A nanobody against a Flavobacteriaceae DUF3244 protein

A phenylalanine sits on a strand of the target, a DUF3244 domain-containing protein from a Flavobacteriaceae bacterium, with aliphatic side chains and lysines nearby. The binder that meets it is a 124-residue nanobody. Every structure and binding change described here comes from computation, and none has been observed experimentally.

Target sequence: MKKLLLIGFIFFAVISSGFSKSGLTIPVNQTFILGELNAKNYSAEFANVSEFKVLITIQSKTSAQILNELELQPNQKIKLFISKDEIAYFKNDNEQVVKVSLDLNKGVEGMRYIKEK

Starting binder: QVQLQESGGGLVQPGGSLRLSCAASGRTSRVIGMGWFRQAPGKGREFVASISWEGDDTDYTDSVKGRFTISRDNAKNTMYLQMNNLKPEDTATYYCARSQFVADDGSESFFKHWGQGTQVTVSS

This is the structural model for those sequences.
């Protein structure tokens, strides 16, 4: 009984961690936000599968300081290492939608879009 | 303010092994990844391997998969690269880096904190 529950809990926790690929569209003048409510360090594989750049900003949750910035070029793929104390922003300031691919090593809380004015 | 120091390079025969170390020192509270890069004479730097802070996410360039193993000891603030079955094409200066971003195309523009490098020479 206990061994079966422990094994099942371990498998459930691993499966529920959400190692998944997602095709995402970032609309014109919008920003995709990752990790706003997240409580774990994680990594993300992020690929720009569009013809337009994506602006990436890493911000401290506690100080609101911008810790890092990167312009991800068309067809470029990167691995990001994001701490539980950070938020990642993926901004589309182009005149066209951009398509991106996101693969997370863990479940991440706090994904949403914001619209720029 | 972050200082990185590589060690463990040397001359080795094809099929041999080396273990590289990267000791990190300096003031940083950021929990970010680390990686190994290499540069052969007359070539650009290329990505070799990366590891997350907890060690639960590792990546390798295709030419080293199955032969190289990256690891880290956070208590010692040190990262390692175990290199087995070394080949002449592995000859390069090996650099460690701390970075929030790692490109699989070897782009150097992402990396702000590099070590000074350690030479690995694989010669028959």
């Amino acid at each position: 009984m206990k061994k079966l529950l422990l094994i099942g809990f371990i498998f459930f926790a691993v499966i529920s961690s959400g190692f998944s690929k997602s095709g995402l569209t970032i609309p014109v003048n919008q920003t995709f936000i990752l990790g706003e409510l997240n409580a774990k360090n994680y990594s993300a594989e992020f690929a720009n599968v569009s013809e337009f750049k994506v602006l990436i900003t890493i911000q401290s949750k506690t100080s609101a300081q911008i810790l890092n910035e990167l312009e991800l070029q068309p067809n470029q793929k990167i691995k990001l290492f994001i701490s539980k104390d950070e938020i990642a922003y993926f901004k589309n300031d182009n005149e066209q939608v951009v398509k991106v691919s996101l693969d997370l090593n863990k479940g991440v809380e706090g994904m949403r879009y914001i619209k720029e004015k | 303010q972050v200082q990185l120091q590589e060690s463990g390079g040397g001359l080795v025969q094809p099929g041999g092994s080396l273990r590289l170390s990267c000791a990190a020192s300096g003031r940083t509270s950021r929990v970010i990844g680390m990686g190994w890069f290499r540069q052969a004479p007359g070539k650009g730097r290329e990505f070799v391997a990366s590891i997350s802070w907890e060690g639960d996410d590792t990546d390798y360039t295709d030419s080293v998969k199955g032969r190289f193993t990256i690891s880290r000891d956070n208590a010692k603030n040190t990262m390692y690269l175990q290199m087995n079955n070394l080949k002449p094409e592995d000859t390069a200066t090996y650099y460690c880096a701390r970075s929030q971003f790692v490109a699989d195309d070897g782009s150097e523009s992402f990396f702000k904190h590099w070590g000074q490098g350690t030479q690995v020479t694989v010669s028959s």

Numbering runs sequentially along each chain, without an antibody scheme. The phenylalanine is target F81, and the binder's CDR3 loop pairs with its strand through backbone hydrogen bonds, while CDR1 and CDR2 add salt bridges. Each variant is built on the baseline, the best design so far, and compared with it.

Variant 1. Computed against the baseline, R to N at position 27, Q to D at position 100 and V to I at position 102 are strongly negative for binding. No reliable complex emerges. Binder R27 has no lasting contact, and V102 pairs with the backbone of target K79. Binder Q100 packs against target I58 and hydrogen-bonds to F81 and E86. A shorter, negative aspartate could lose that reach and repel E86.

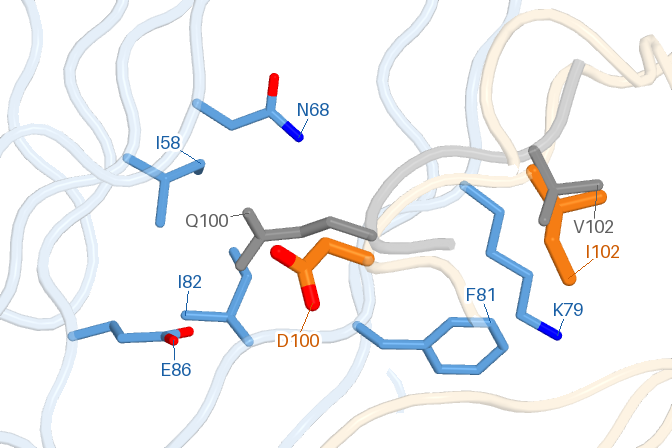
Q to D at position 100 and V to I at position 102 near target I58, K79, F81 and E86, with old side chains gray, new ones orange and target residues blue. These views use one predicted model apiece and draw its polar contacts as dashes; only those that persist from model to model count as bonds in the text.

Variant 2. Adding R to N at position 30 and E to D at position 54 should make binding much weaker. In the baseline, binder R30 lies against target L67 and forms a salt bridge with E86, while binder E54 hydrogen-bonds to target N41. Asparagine cannot keep the salt bridge, and aspartate may fall short of N41. The variant's placement is too uncertain to tell which matters.

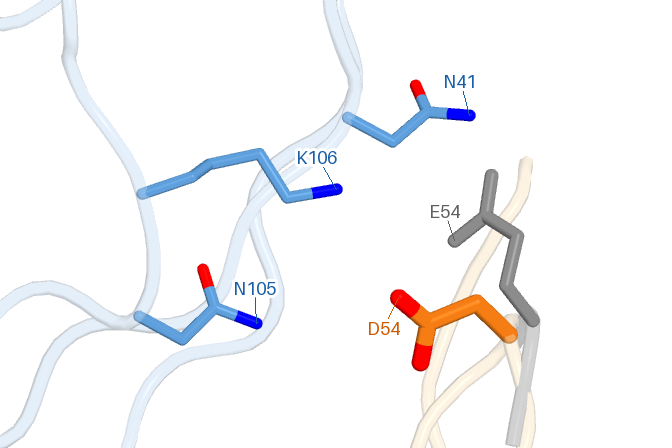
E to D at position 54 beside target N41, N105 and K106.

Variant 3. Once S to K at position 29, Q to D at position 100 and V to I at position 102 are introduced, the nanobody is predicted to be a far weaker binder. It again lacks a dependable pose. Binder S29 has no steady contact to lose, so suspicion falls on the two CDR3 substitutions shared with variant 1.

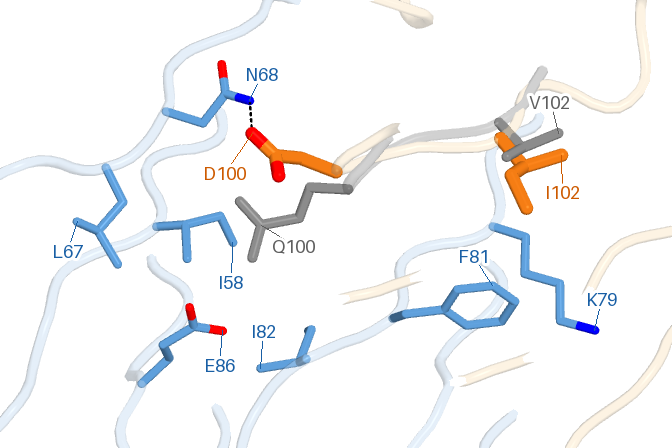
Q to D at position 100 and V to I at position 102 among target I58, N68, K79, F81 and E86.

Variant 4. For the variant with S to K at position 29, E to D at position 54 and D to S at position 104, predicted binding strength shrinks. Binder D104 rests against target K77, so serine removes a negative charge beside a lysine, while the shorter acid at 54 may loosen the contact with target N41. Without a trustworthy pose, the cause stays open.

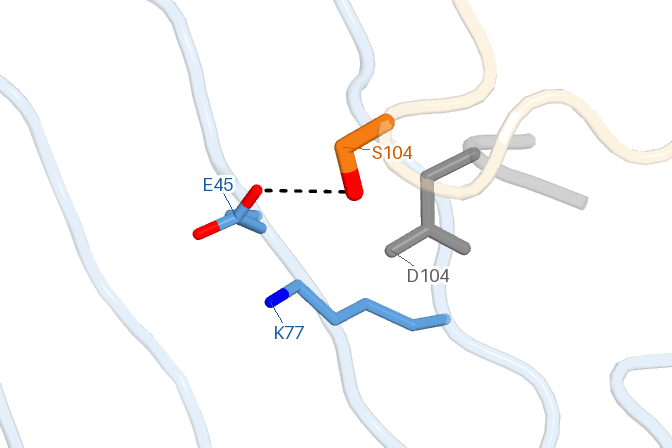
D to S at position 104 with target E45 and K77.

Variant 5. As for S to K at position 29, V to I at position 102 and A to S at position 103, the binder ends up binding better in the model, and this becomes the baseline. Binder K29 makes no lasting contact, and S103 only grazes target K77 and I78, as alanine does. Binder I102 keeps the backbone bond to target K79 and the packing on F81. Isoleucine suits a strand and offers the ring more nonpolar surface, but these unchanged contacts do not explain the gain.

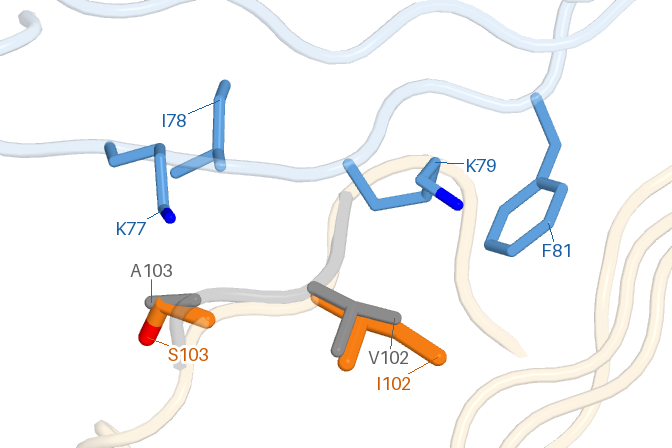
V to I at position 102 and A to S at position 103 along target K77, I78, K79 and F81.

Variant 6. Together, Q to D at position 100 and D to S at position 104 render the binder far less potent at binding the target, by prediction. No convincing pose remains. In this baseline, binder D104 has no steady partner, whereas Q100 also hydrogen-bonds to target N68. Glutamine's amide can donate hydrogen bonds and aspartate's carboxylate cannot, making position 100 the likelier cause.

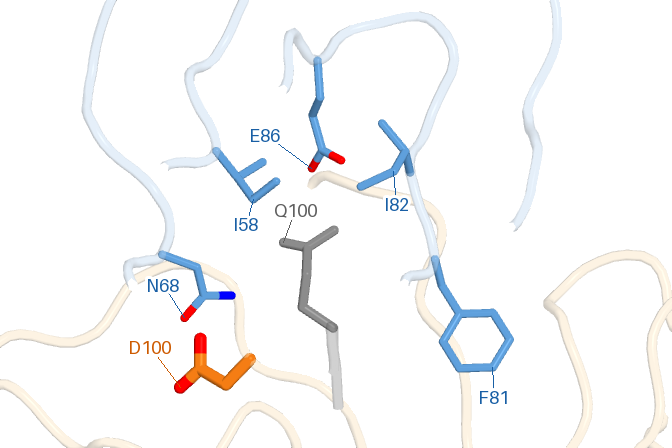
Q to D at position 100, overlaid on the baseline pose, with target I58, N68, F81 and E86.

Variant 7. Computed against the baseline, R to N at position 30, G to D at position 33 and K to R at position 112 are strongly negative for binding. The binder cannot be placed reliably. Its K112 has no stable contact to lose, but the salt bridge from R30 to target E86 is sacrificed again. Binder G33 just brushes target F81, where aspartate would put bulk and charge beside an aromatic ring.

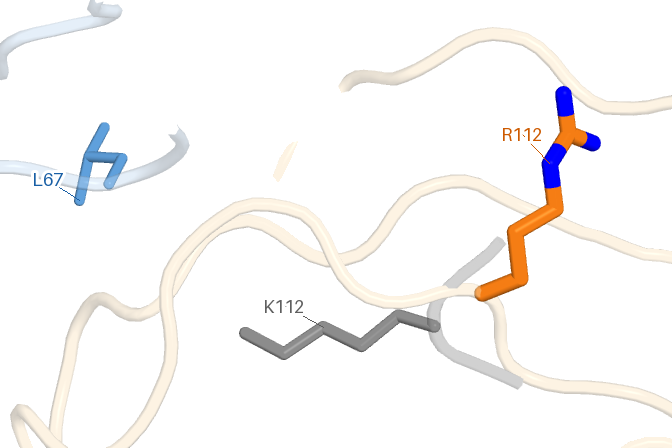
K to R at position 112, overlaid on the baseline pose, with target L67.

Variant 8. Adding G to D at position 33, D to S at position 104 and K to R at position 112 should make binding much weaker. The pose is uncertain even with binder R30 intact. Neither D104 nor K112 holds the target steadily in the baseline, which points tentatively to the aspartate beside target F81.

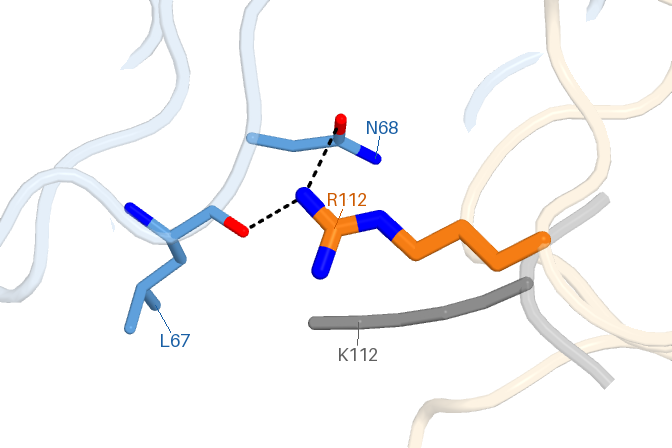
K to R at position 112 near target L67 and N68.

Variant 9. Once E to D at position 54 and Q to D at position 100 are introduced, the nanobody is expected to be a far weaker binder. Binder E54 here reaches both target N41 and K106, and Q100 bonds to target N68, F81 and E86. No clear pose survives the shortening of both side chains, and an acid facing E86 is again a plausible reason.

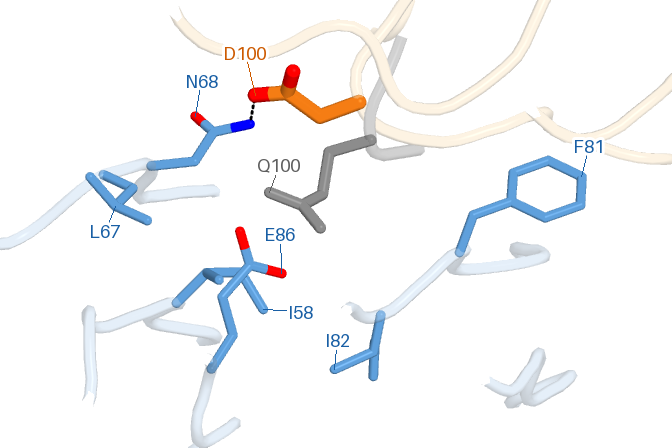
Q to D at position 100 among target I58, L67, N68, F81 and E86.

Variant 10. For the variant with D to S at position 104 and F to L at position 110, predicted binding strength grows, and both substitutions join the baseline. Neither residue at 104 has a steady contact. Binder F110 covers target L70, Q76 and I78, whereas leucine keeps only L70. A smaller aliphatic side chain may fit this hydrophobic patch more comfortably, though the contacts alone do not account for the improvement. Serine at 104 is evidently tolerated, which strengthens the case against D100 in variant 6.

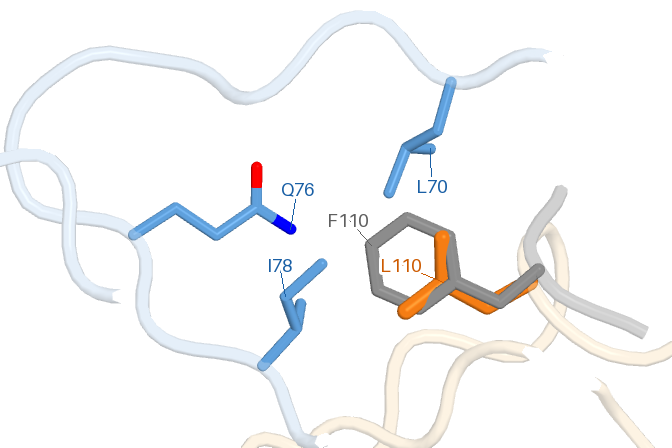
F to L at position 110 against target L70, Q76 and I78.

Variant 11. As for G to A at position 33, D to Y at position 57 and F to E at position 101, the binder is predicted to end up binding far worse. No credible complex forms. Binder F101 nestles among target I56, I58, N68, E69, L70 and L80, a largely hydrophobic pocket where burying glutamate should be costly. Tyrosine also forfeits the salt bridge from binder D57 to target K79, and alanine may crowd target F81.

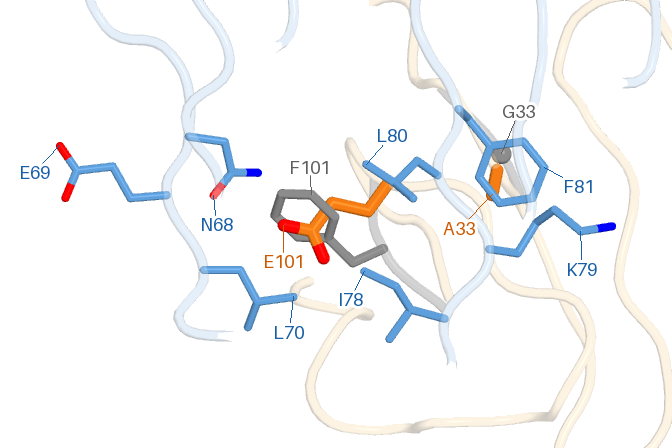
F to E at position 101 and G to A at position 33, overlaid on the baseline pose, with target N68, L70, L80 and F81.

Variant 12. In the model, S to F at position 50 and Q to W at position 100 render the binder much less potent at binding the target. Its position becomes uncertain. Binder S50 lightly touches target F81, so phenylalanine may not have room there. Tryptophan at 100 is probably too bulky and rigid to reproduce glutamine's hydrogen bonds to target F81 and E86.

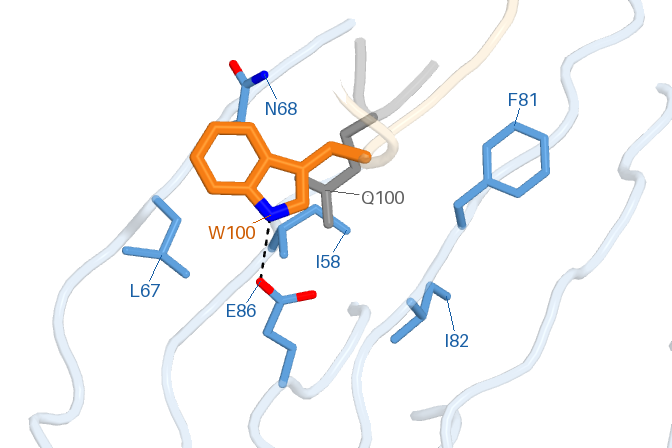
Q to W at position 100 among target I58, N68, F81 and E86.

Variant 13. Computed against the baseline, V to I at position 31, G to L at position 33 and Q to D at position 100 are strongly negative for binding. There is no dependable pose. Binder V31 skims target N41 and S83, and isoleucine is a modest change. Leucine at 33 adds considerable bulk beside target F81, and D100 brings its recurring conflict with target E86, so either could suffice.

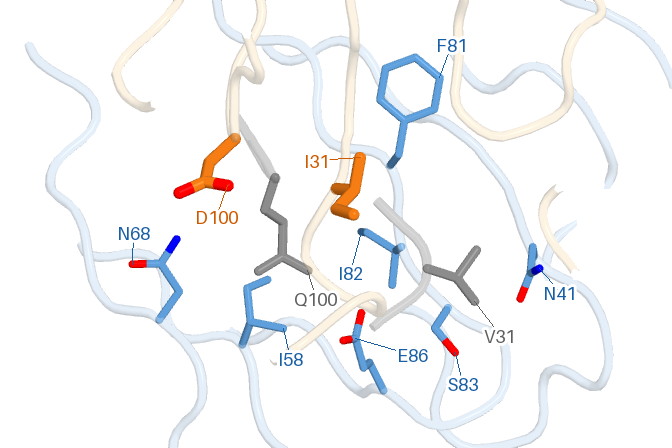
Q to D at position 100 and V to I at position 31 with target N41, F81, S83 and E86.

Variant 14. Adding D to G at position 56 and I to N at position 102 should make binding much weaker. The model finds no settled arrangement. Glycine removes the salt bridge from binder D56 to target K106. Asparagine could in principle keep the backbone bond to target K79, but it is less suited to a strand and replaces the nonpolar surface against F81 with a polar amide.

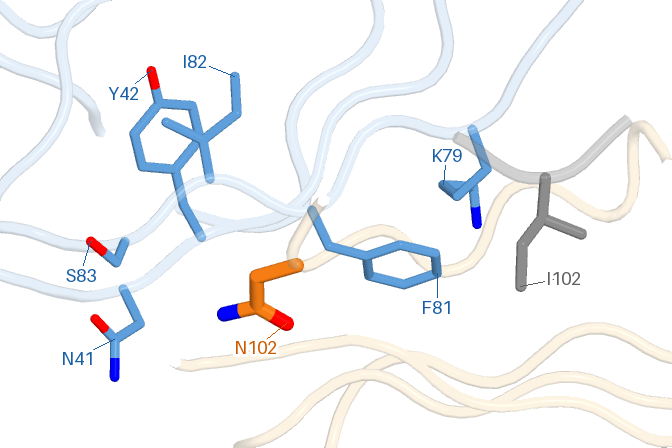
I to N at position 102, overlaid on the baseline pose, with target K79, F81 and I82.

Variant 15. Once D to M at position 56, S to V at position 99 and L to K at position 110 are introduced, the nanobody is predicted to be a far weaker binder. With no reliable pose, three explanations remain. Methionine gives up the salt bridge to target K106, valine may crowd target F81 where serine only brushes it, and lysine brings a charge to the hydrophobic contact with target L70.

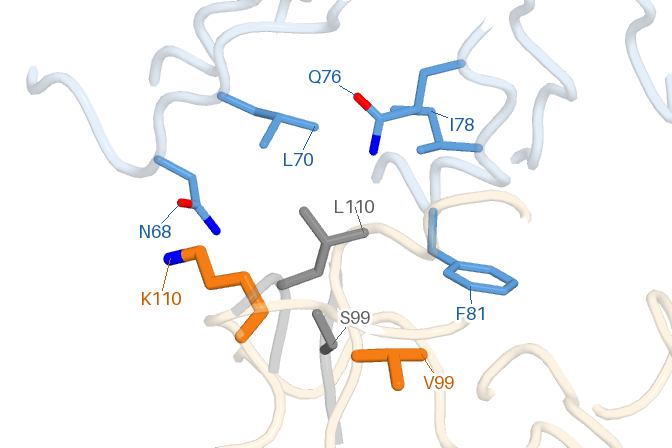
L to K at position 110 and S to V at position 99, overlaid on the baseline pose, with target L70, I78 and F81.

Variant 16. For the variant with I to Y at position 32, E to D at position 54 and K to R at position 112, predicted binding strength grows greatly, making it the new baseline. Binder K112 only grazes target N68, but arginine, with more hydrogen-bond donors, bonds to N68 and the backbone of E69. Binder Y32 touches target F81 as lightly as isoleucine does, yet neighboring V31 now packs on target F81, I82 and S83.

Meanwhile, CDR2 loosens. Binder D54 loses target N41 and K106, D56 loses its salt bridge to K106, and D57 lets go of target S43 and N105. The new CDR1 and CDR3 contacts seem to outweigh these losses, although no single substitution can be credited.

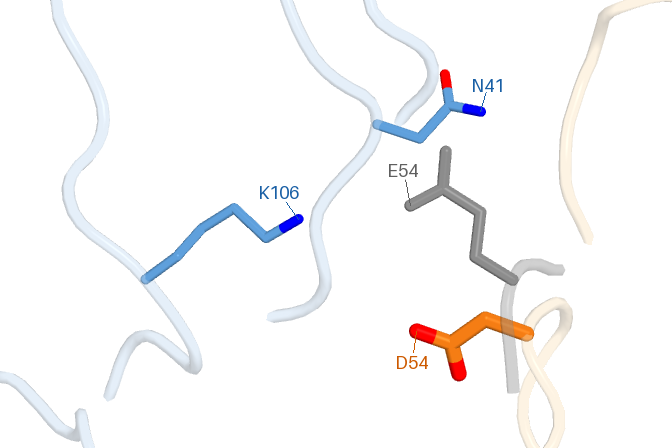
E to D at position 54 with target N41 and K106.

Variant 17. As for R to N at position 30 and Q to D at position 100, the binder is expected to end up binding far worse. No dependable pose remains. Both original residues engage target E86, one by a salt bridge and the other by a hydrogen bond. The substitutions remove a positive partner and add a negative neighbor, probably disrupting that anchor from both sides.

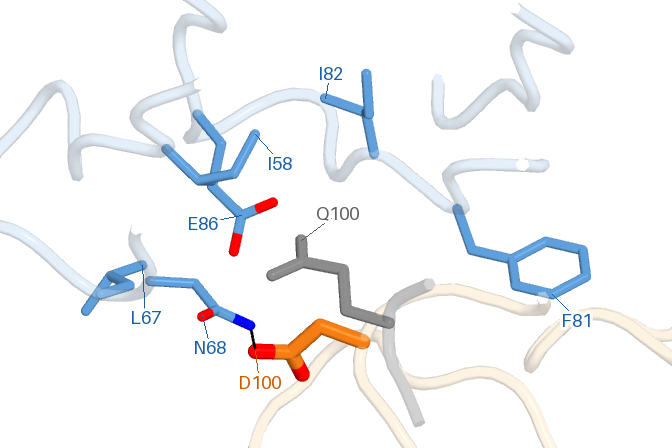
Q to D at position 100 with target I58, L67, N68, F81 and E86.

The best design overall is variant 16, which also carries the substitutions from variants 5 and 10. It is predicted to bind far better than the starting nanobody, with a confidently modelled interface.

Final binder: QVQLQESGGGLVQPGGSLRLSCAASGRTKRVYGMGWFRQAPGKGREFVASISWDGDDTDYTDSVKGRFTISRDNAKNTMYLQMNNLKPEDTATYYCARSQFISSDGSESLFRHWGQGTQVTVSS

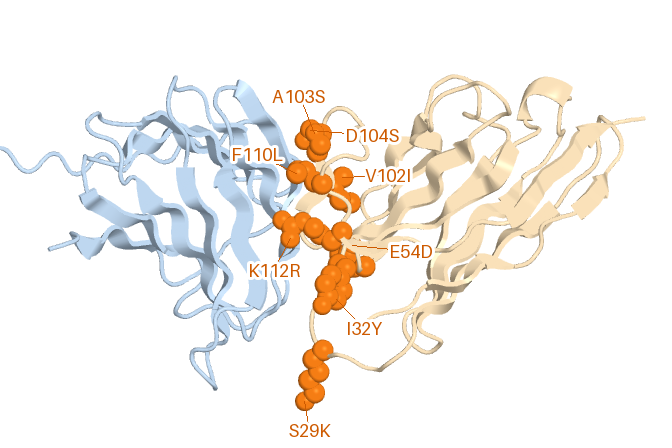
The whole final complex, with the target pale blue, the binder pale orange and side chains that differ from the start as orange spheres.

The predictions favor a binder whose CDR3 pairs with the target strand, using the backbones of positions 100, 102 and 104 against target F81, K79 and K77. They favor glutamine at 100 for hydrogen bonds to target N68 and E86, phenylalanine at 101 for the hydrophobic pocket, and a branched nonpolar residue at 102 against target F81. Binder V31, S52 and W53 also pack around that ring, and L110 covers target L70 and I78.

Around this core, the favored design has arginine at 30 for target E86, arginine at 112 for target N68 and E69, and acids at 57 and 59 for target K79, although D57 also sits near the like-charged target E45. The salt bridges to target K106 appear dispensable.

The predictions disfavor aspartate or tryptophan at 100, asparagine at 30, charged or polar replacements at 101, 102 and 110, and larger residues at 33, 50 and 99 beside target F81. Each of these appears only alongside other substitutions, so the warnings are inferences, with the most repeated evidence against aspartate at 100.